# A nanobody against tRNA 2-thiouridine synthesizing protein A

The target is tRNA 2-thiouridine synthesizing protein A from Corynebacterium renale.

Target sequence: MHHDGVDKQPVTPPKFHYEWLGGELSCGELLLKLKGVMEENLQPGQIIKMVTGDPGAFIDVPAWCGLTGHELMLRDGHDYYIRFLPHTKGA

Starting nanobody, numbered sequentially along the chain: QVQLQESGGGLVQAGGSLRLSCAASGRTSSIAAMGWFRQAPGKEREFVATIAWLSGSTYYTDSVKGRFTISRDNAKNTVYLQMNSLKPDDTAVYYCAAAEGYRPGTFAESKIDYWGQGTQVTVSS

Predicted starting complex, target first:
Amino acid sequence: MHHDGVDKQPVTPPKFHYEWLGGELSCGELLLKLKGVMEENLQPGQIIKMVTGDPGAFIDVPAWCGLTGHELMLRDGHDYYIRFLPHTKGA
Amino acid sequence: QVQLQESGGGLVQAGGSLRLSCAASGRTSSIAAMGWFRQAPGKEREFVATIAWLSGSTYYTDSVKGRFTISRDNAKNTVYLQMNSLKPDDTAVYYCAAAEGYRPGTFAESKIDYWGQGTQVTVSS
């Protein structure tokens, strides 16, 4: 009989400075638009909440953050919290 | 593409109430916030109220706080502006607006992606 306890505590999402919904965008188009949105709307160190239903984002966003040097702070379902760190080399 | 359709404008006496509606149609999955602007004759268009689509958080310009209430119906992709205690200074064309991105606490005109046609509100003294 499995224990009914909670396997994980819910993580409190970071406070964000801008929210952007990717809509029907996916893959490279989603990330290219995300880059532009961050550059137009955020100061270095600020956080965007990006909302996307693209199933590829689970893999693509972490990889893109590693490449660009932006920090993926949390993924919570369809919600991606990313700190804008321009001029930071990727790994 | 998103289309916005306003309704509910008209003529009302000072102290009266009016309810505006704005229905969004098309590719609405990208809408992060909706809201209202207004433009009186000879004046610049100004922000009135906004609601963040996912959280439901609301923000108002100071001159309408306590008198106007913005709300949403997610199932109908519709926002409402309940306007109470109307004053002649509230006379304007009211525009529905929608944006794909949202900064908490602000709804800047330069960031609006979609506009409605406007609906006239006239408050007689």

Every structure here, and every gain or loss in binding, is a computational prediction that no experiment has checked.

## The loops facing the Y18–L21 strand

The first mutant is G101→H, in the nanobody's CDR3, where the glycine lies lightly against target strand residues Y18, E19 and W20. It underperforms the starting design by a wide margin in silico. The model cannot place it on the target with confidence. Glycine has no side chain and allows unusual backbone angles, so histidine probably either crowds the strand or distorts the loop.

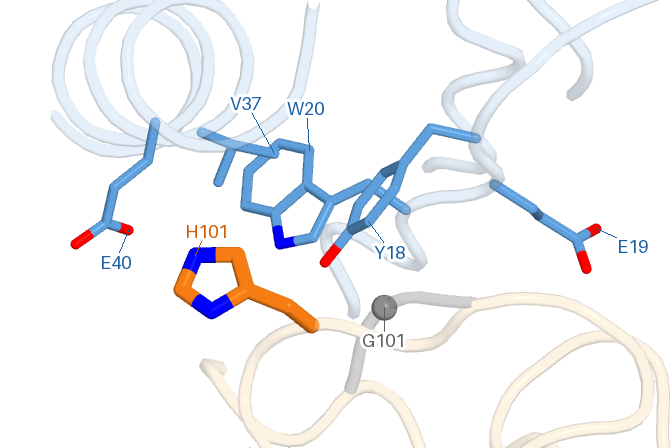
G101→H beside target Y18, E19 and W20, with the old side chain in gray, the new one in orange and target residues in blue. Dashes in these pictures mark polar contacts in a single prediction; only those that persist from model to model count as bonds in the text.

S30→V + G101→F pairs another substitution of that glycine with one in CDR1, where S30 grazes target L21 and G23. The prediction puts this mutant far behind, again without a reliable binding mode. A ring at position 101 could be enough to explain it, as with histidine, but the valine's share cannot be separated.

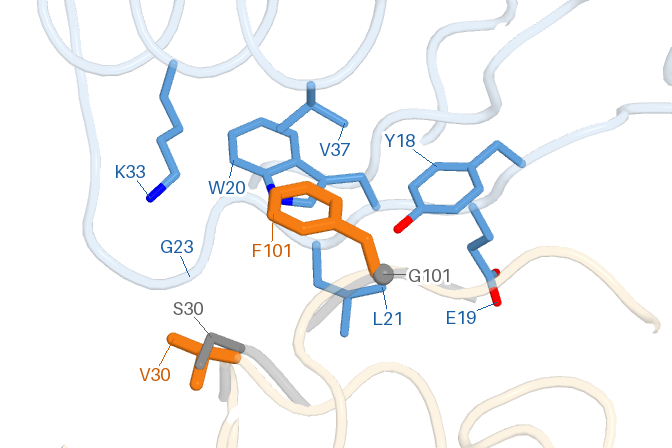
S30→V + G101→F overlaid on the earlier pose, with target Y18, E19, W20, L21 and G23.

## Loop positions outside the contact surface

A108→S changes a CDR3 alanine that has no lasting contact with the target. The mutant comes out about level in the prediction and is not kept. Serine makes no steady contact either, so the added hydroxyl seems to have nothing on the target to work with.

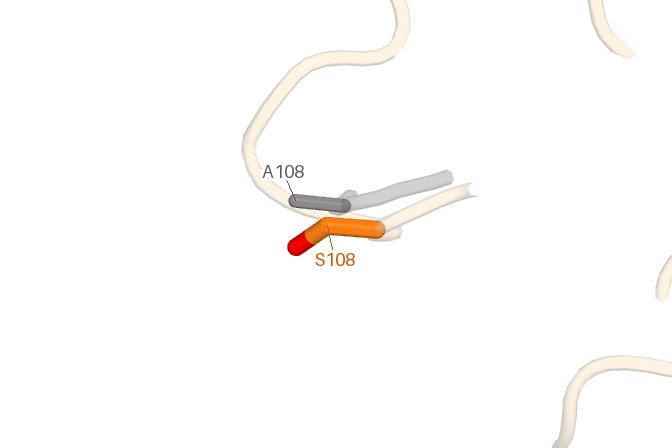
A108→S, with no target residue near enough to be drawn.

M34→R replaces a methionine at the end of CDR1 that also stays clear of the target. This mutant outperforms the starting design in silico and becomes the parent sequence, the design on which further mutations are made. Arginine forms no steady target contact, so the interface does not explain the gain. An indirect effect on how the loops sit is possible.

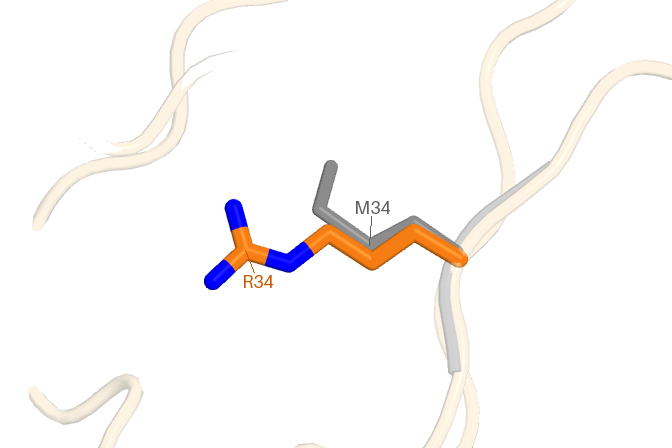
M34→R, with no target residue within drawing range.

## CDR1 and CDR3 around E19 and L21

In A32→V, the residue replaced is a CDR1 alanine that brushes target E19 and L21. The mutant falls far behind the parent sequence in the prediction, and no dependable complex emerges. Valine adds little bulk, but it branches close to the backbone, which suggests very little spare room here.

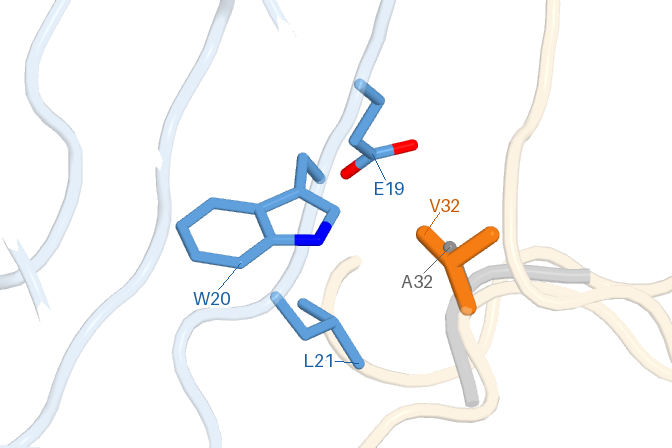
A32→V next to target E19, W20 and L21.

A32→D puts a charge at the same spot between target E19 and L21. In silico it underperforms heavily, with its placement on the target left uncertain. Like valine, aspartate is larger than alanine and may simply not fit. A carboxylate would also be poorly matched to an acidic E19 and a hydrophobic L21.

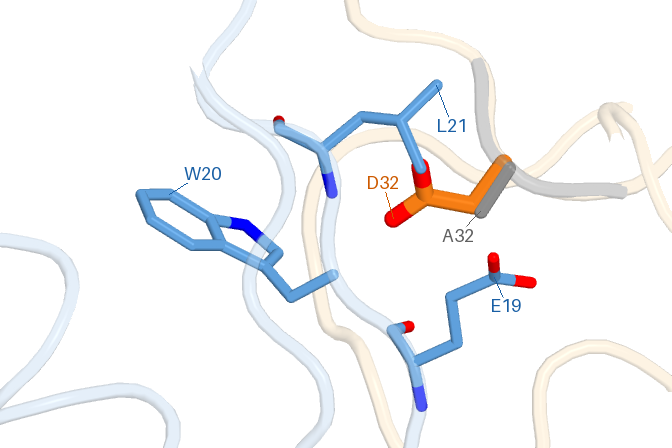
A32→D overlaid on the parent pose, near target E19, W20 and L21.

E100→D + E109→A shortens one acidic CDR3 side chain and removes another. In the parent sequence, E100 only skims target E19, W20 and L21, and E109 has no regular contact. The pair comes out ahead in the prediction and joins M34→R in the parent sequence.

D100 makes a backbone-to-backbone hydrogen bond with target L21, a bond that E100 shows in the starting design but not after M34→R. The binder's A32 now packs against L21, and its Y102 gains a further hydrogen bond to target E19, while A109 remains out of contact. The shorter aspartate may seat the loop better along the strand, or losing a negative charge may ease the approach to an acidic patch. Neither mutation is tested alone, so the credit belongs to the pair.

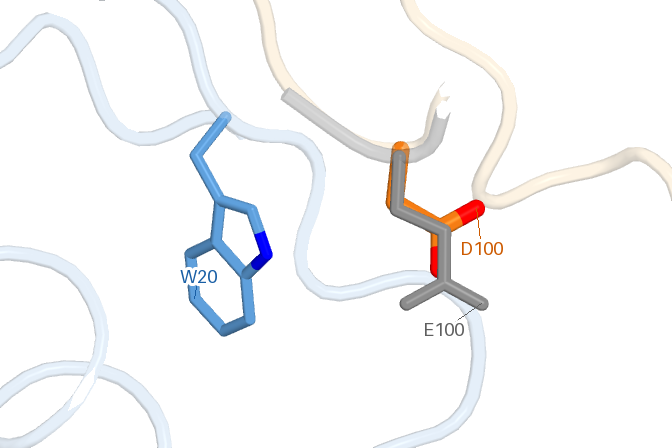
E100→D, the position 100 change of this pair, beside target W20.

Y102→L alters a CDR3 tyrosine that pairs its backbone with that of target E19, makes an additional hydrogen bond to it and packs against it. The mutant underperforms sharply in silico, and the model finds no convincing way to dock it. Leucine can offer the same backbone groups, so the loss points to the side chain, whose flat ring and hydroxyl are both gone.

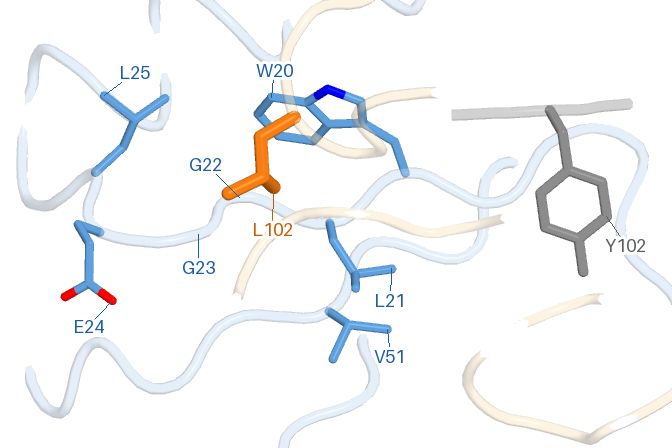
Y102→L overlaid on the parent pose, with target W20, L21, G22, G23 and E24 among the residues drawn.

S30→N + A32→T enlarges two CDR1 residues: the serine that lightly meets target L21 and G23, and the alanine now packed against L21. This combination ends up well behind in the prediction, with no trustworthy pose. Threonine is branched like valine, so crowding at position 32 is a plausible cause, though asparagine may contribute.

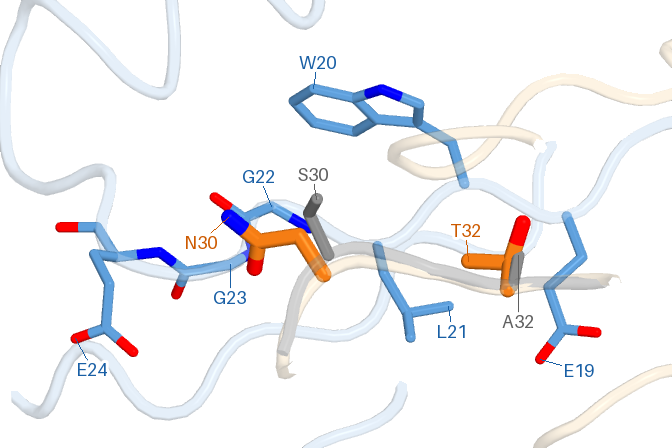
S30→N + A32→T overlaid on the parent pose, along target E19 to E24.

The same two residues, S30 near target L21 and G23 and A32 against L21, change in S30→Q + A32→V. Here too the mutant underperforms by a large amount in silico and cannot be placed reliably. A32→V has the same effect alone on the earlier parent, so glutamine evidently does not rescue it. Whether position 30 can accept a change by itself stays open.

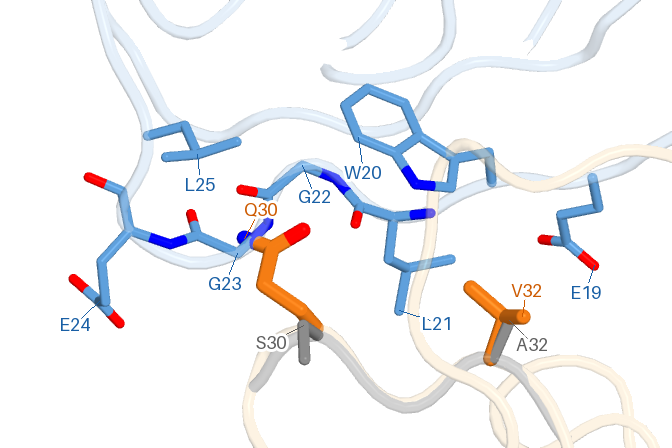
S30→Q + A32→V overlaid on the parent pose, along target E19 to L25.

## The L21–V51 patch and neighboring E19

L54→M + Y102→F makes two conservative swaps. L54, in CDR2, packs against target L21 and V51, while Y102 hydrogen-bonds to and rests on target E19. The prediction leaves the mutant far behind the parent sequence.

M54 still reaches L21 but no longer packs against V51. F102 keeps the backbone pairing and the packing with E19 and loses the additional hydrogen bond, as expected without a hydroxyl. Either loss could matter, and the mutant does not show which costs more.

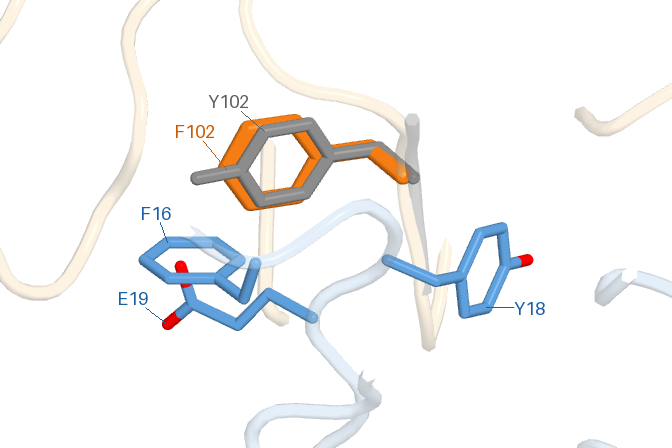
Y102→F, from the L54→M + Y102→F mutant, with target F16, Y18 and E19.

L54→Y + Y102→H revisits the leucine on target L21 and V51 and the tyrosine on target E19. It underperforms severely in silico, and no well-defined complex is obtained. Tyrosine may be too large for the leucine's place, and histidine may be too short to reproduce the bond made by Y102. These two effects cannot be told apart.

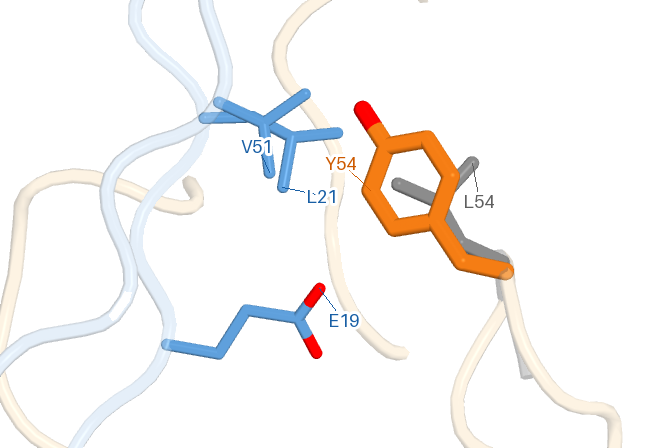
L54→Y, from the L54→Y + Y102→H mutant, overlaid on the parent pose near target E19, L21 and V51.

I31→S trims a CDR1 isoleucine that has only glancing contact with target L21. The mutant comes out a long way behind in the prediction. Serine retains that faint contact, but the neighboring A32 stops packing against L21. The isoleucine may therefore help hold CDR1 in shape, a role that its own slight contact would not reveal.

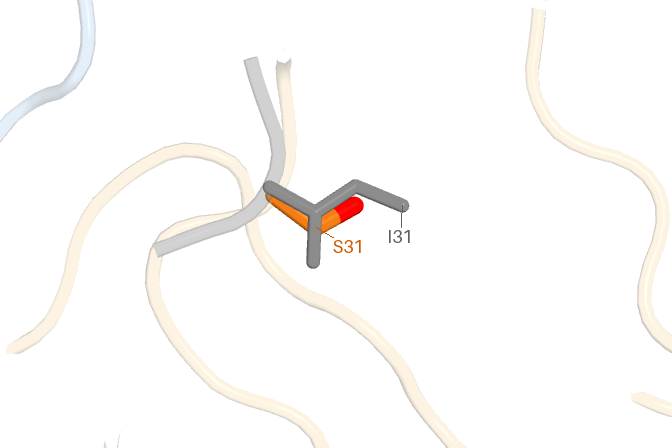
I31→S, with no target residue close enough to appear.

Y102→K exchanges the tyrosine that bonds to and packs against target E19 for a positively charged residue. In silico this mutant greatly underperforms the parent sequence, and its binding mode is unresolved. Lysine could in principle pair with glutamate, but charge appears to be no substitute for a rigid ring bearing a hydroxyl. That reading also fits the leucine, phenylalanine and histidine mutants, although the last two carry a second mutation.

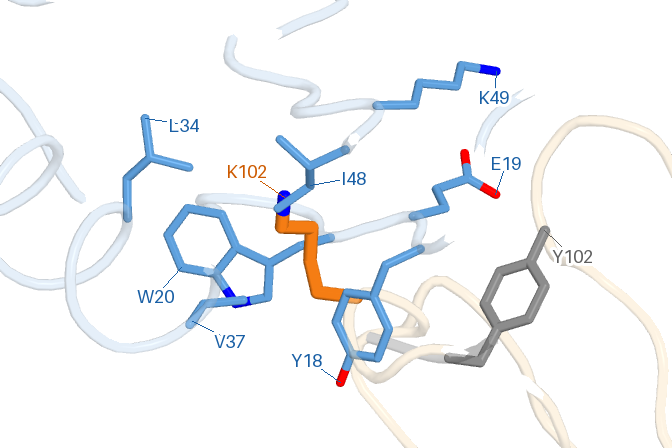
Y102→K overlaid on the parent pose, with target Y18, E19 and W20 among the residues drawn.

A32→Y puts a large aromatic residue where alanine packs against target L21. The result is far behind in the prediction, with no credible placement on the target. Every replacement tried at position 32 is bigger than alanine, and all fare similarly whether hydrophobic, polar or charged. Limited space is the simplest explanation.

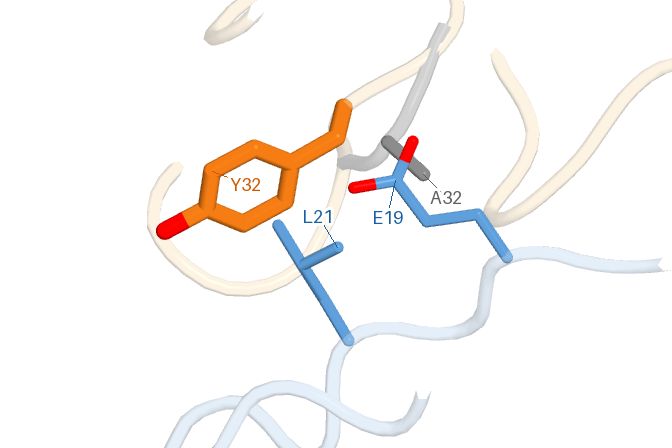
A32→Y overlaid on the parent pose, beside target E19 and L21.

## CDR3 between the strand and N41

D100→V replaces the aspartate whose backbone hydrogen-bonds to target L21. The mutant underperforms in silico, by a clear but not drastic margin.

V100 loses that bond and only grazes target Y18, E19 and W20. The packing of A32 on L21 also goes, as do the additional bond from Y102 to E19 and the bond from the binder's K111 to target N41. A new hydrogen bond from the binder's R103 to N41 does not make up for them. Such scattered changes suggest that the side chain at position 100 sets how the loop lies, and that a branched hydrophobic one shifts it.

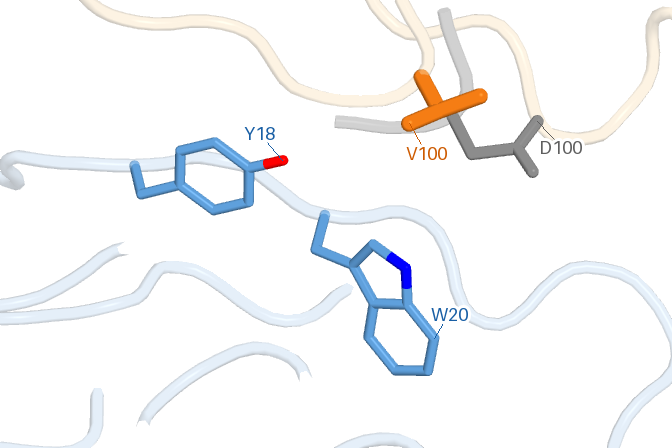
D100→V near target Y18 and W20.

R103→T shortens a CDR3 arginine that packs against target Y18 and hydrogen-bonds to the backbone of N41, in a target helix. The prediction places the mutant far behind the parent sequence. Threonine is left with faint contacts to target H17 and Y18, and A32 again loses its packing on L21. Arginine's length probably lets it lie along the Y18 ring while reaching the helix, which threonine cannot do.

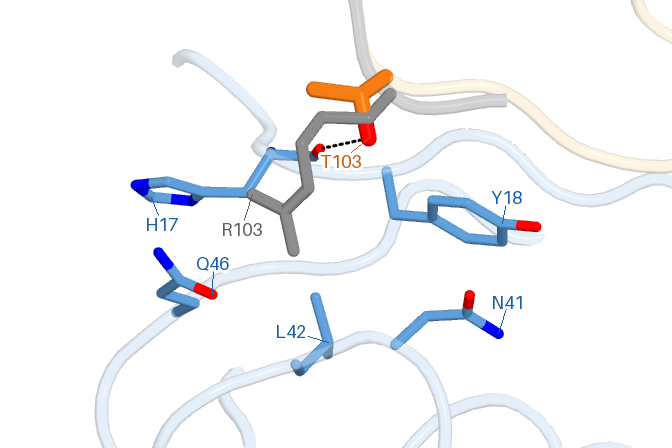
R103→T with target H17, Y18, N41, L42 and Q46.

## The interface as a whole

The best design overall carries M34→R + E100→D + E109→A, and it outperforms the starting design by a wide margin in silico.

Final sequence: QVQLQESGGGLVQAGGSLRLSCAASGRTSSIAARGWFRQAPGKEREFVATIAWLSGSTYYTDSVKGRFTISRDNAKNTVYLQMNSLKPDDTAVYYCAAADGYRPGTFAASKIDYWGQGTQVTVSS

Its interface is predicted with confidence. CDR3 runs along the target strand, with main-chain hydrogen bonds from D100 to L21, G101 to Y18 and Y102 to E19. The binder's R103 and K111 reach target N41, and its P104 packs against target F16. A32 and L54 both meet target L21, and the binder's S29 hydrogen-bonds to target E24.

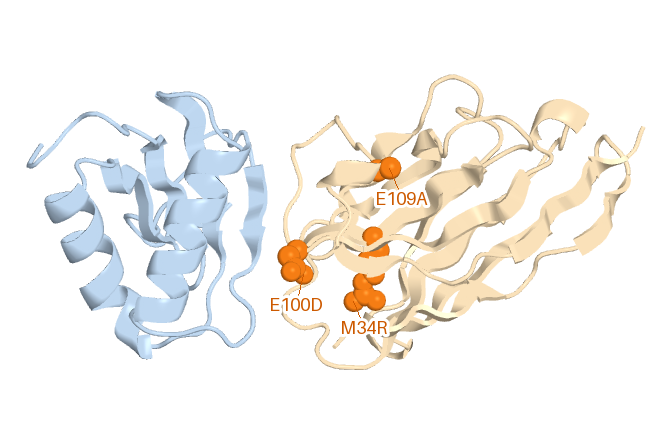
The final complex, with the target in pale blue, the nanobody in pale orange and side chains that differ from the start as orange spheres.

The predictions favor a binder that pairs its backbone with the target's Y18–L21 strand and keeps the side chains that appear to support this pairing. That means glycine at binder position 101, tyrosine at 102 to pack against and bond with E19, and a long arginine at 103 to span Y18 and N41. At position 100 they favor aspartate, over valine directly and over glutamate when combined with E109→A. Around target L21 and V51, they favor a small alanine at 32, a hydrophobic isoleucine at 31 and leucine at 54, although the leucine is only ever changed together with Y102. Arginine at 34 is favored for reasons the contacts do not show, and P104 and K111 make contacts but remain untested.

The changes to avoid, on these predictions, are added bulk at 32 or 101, shortening of I31 or R103, and replacement of Y102, even by a residue whose charge complements E19.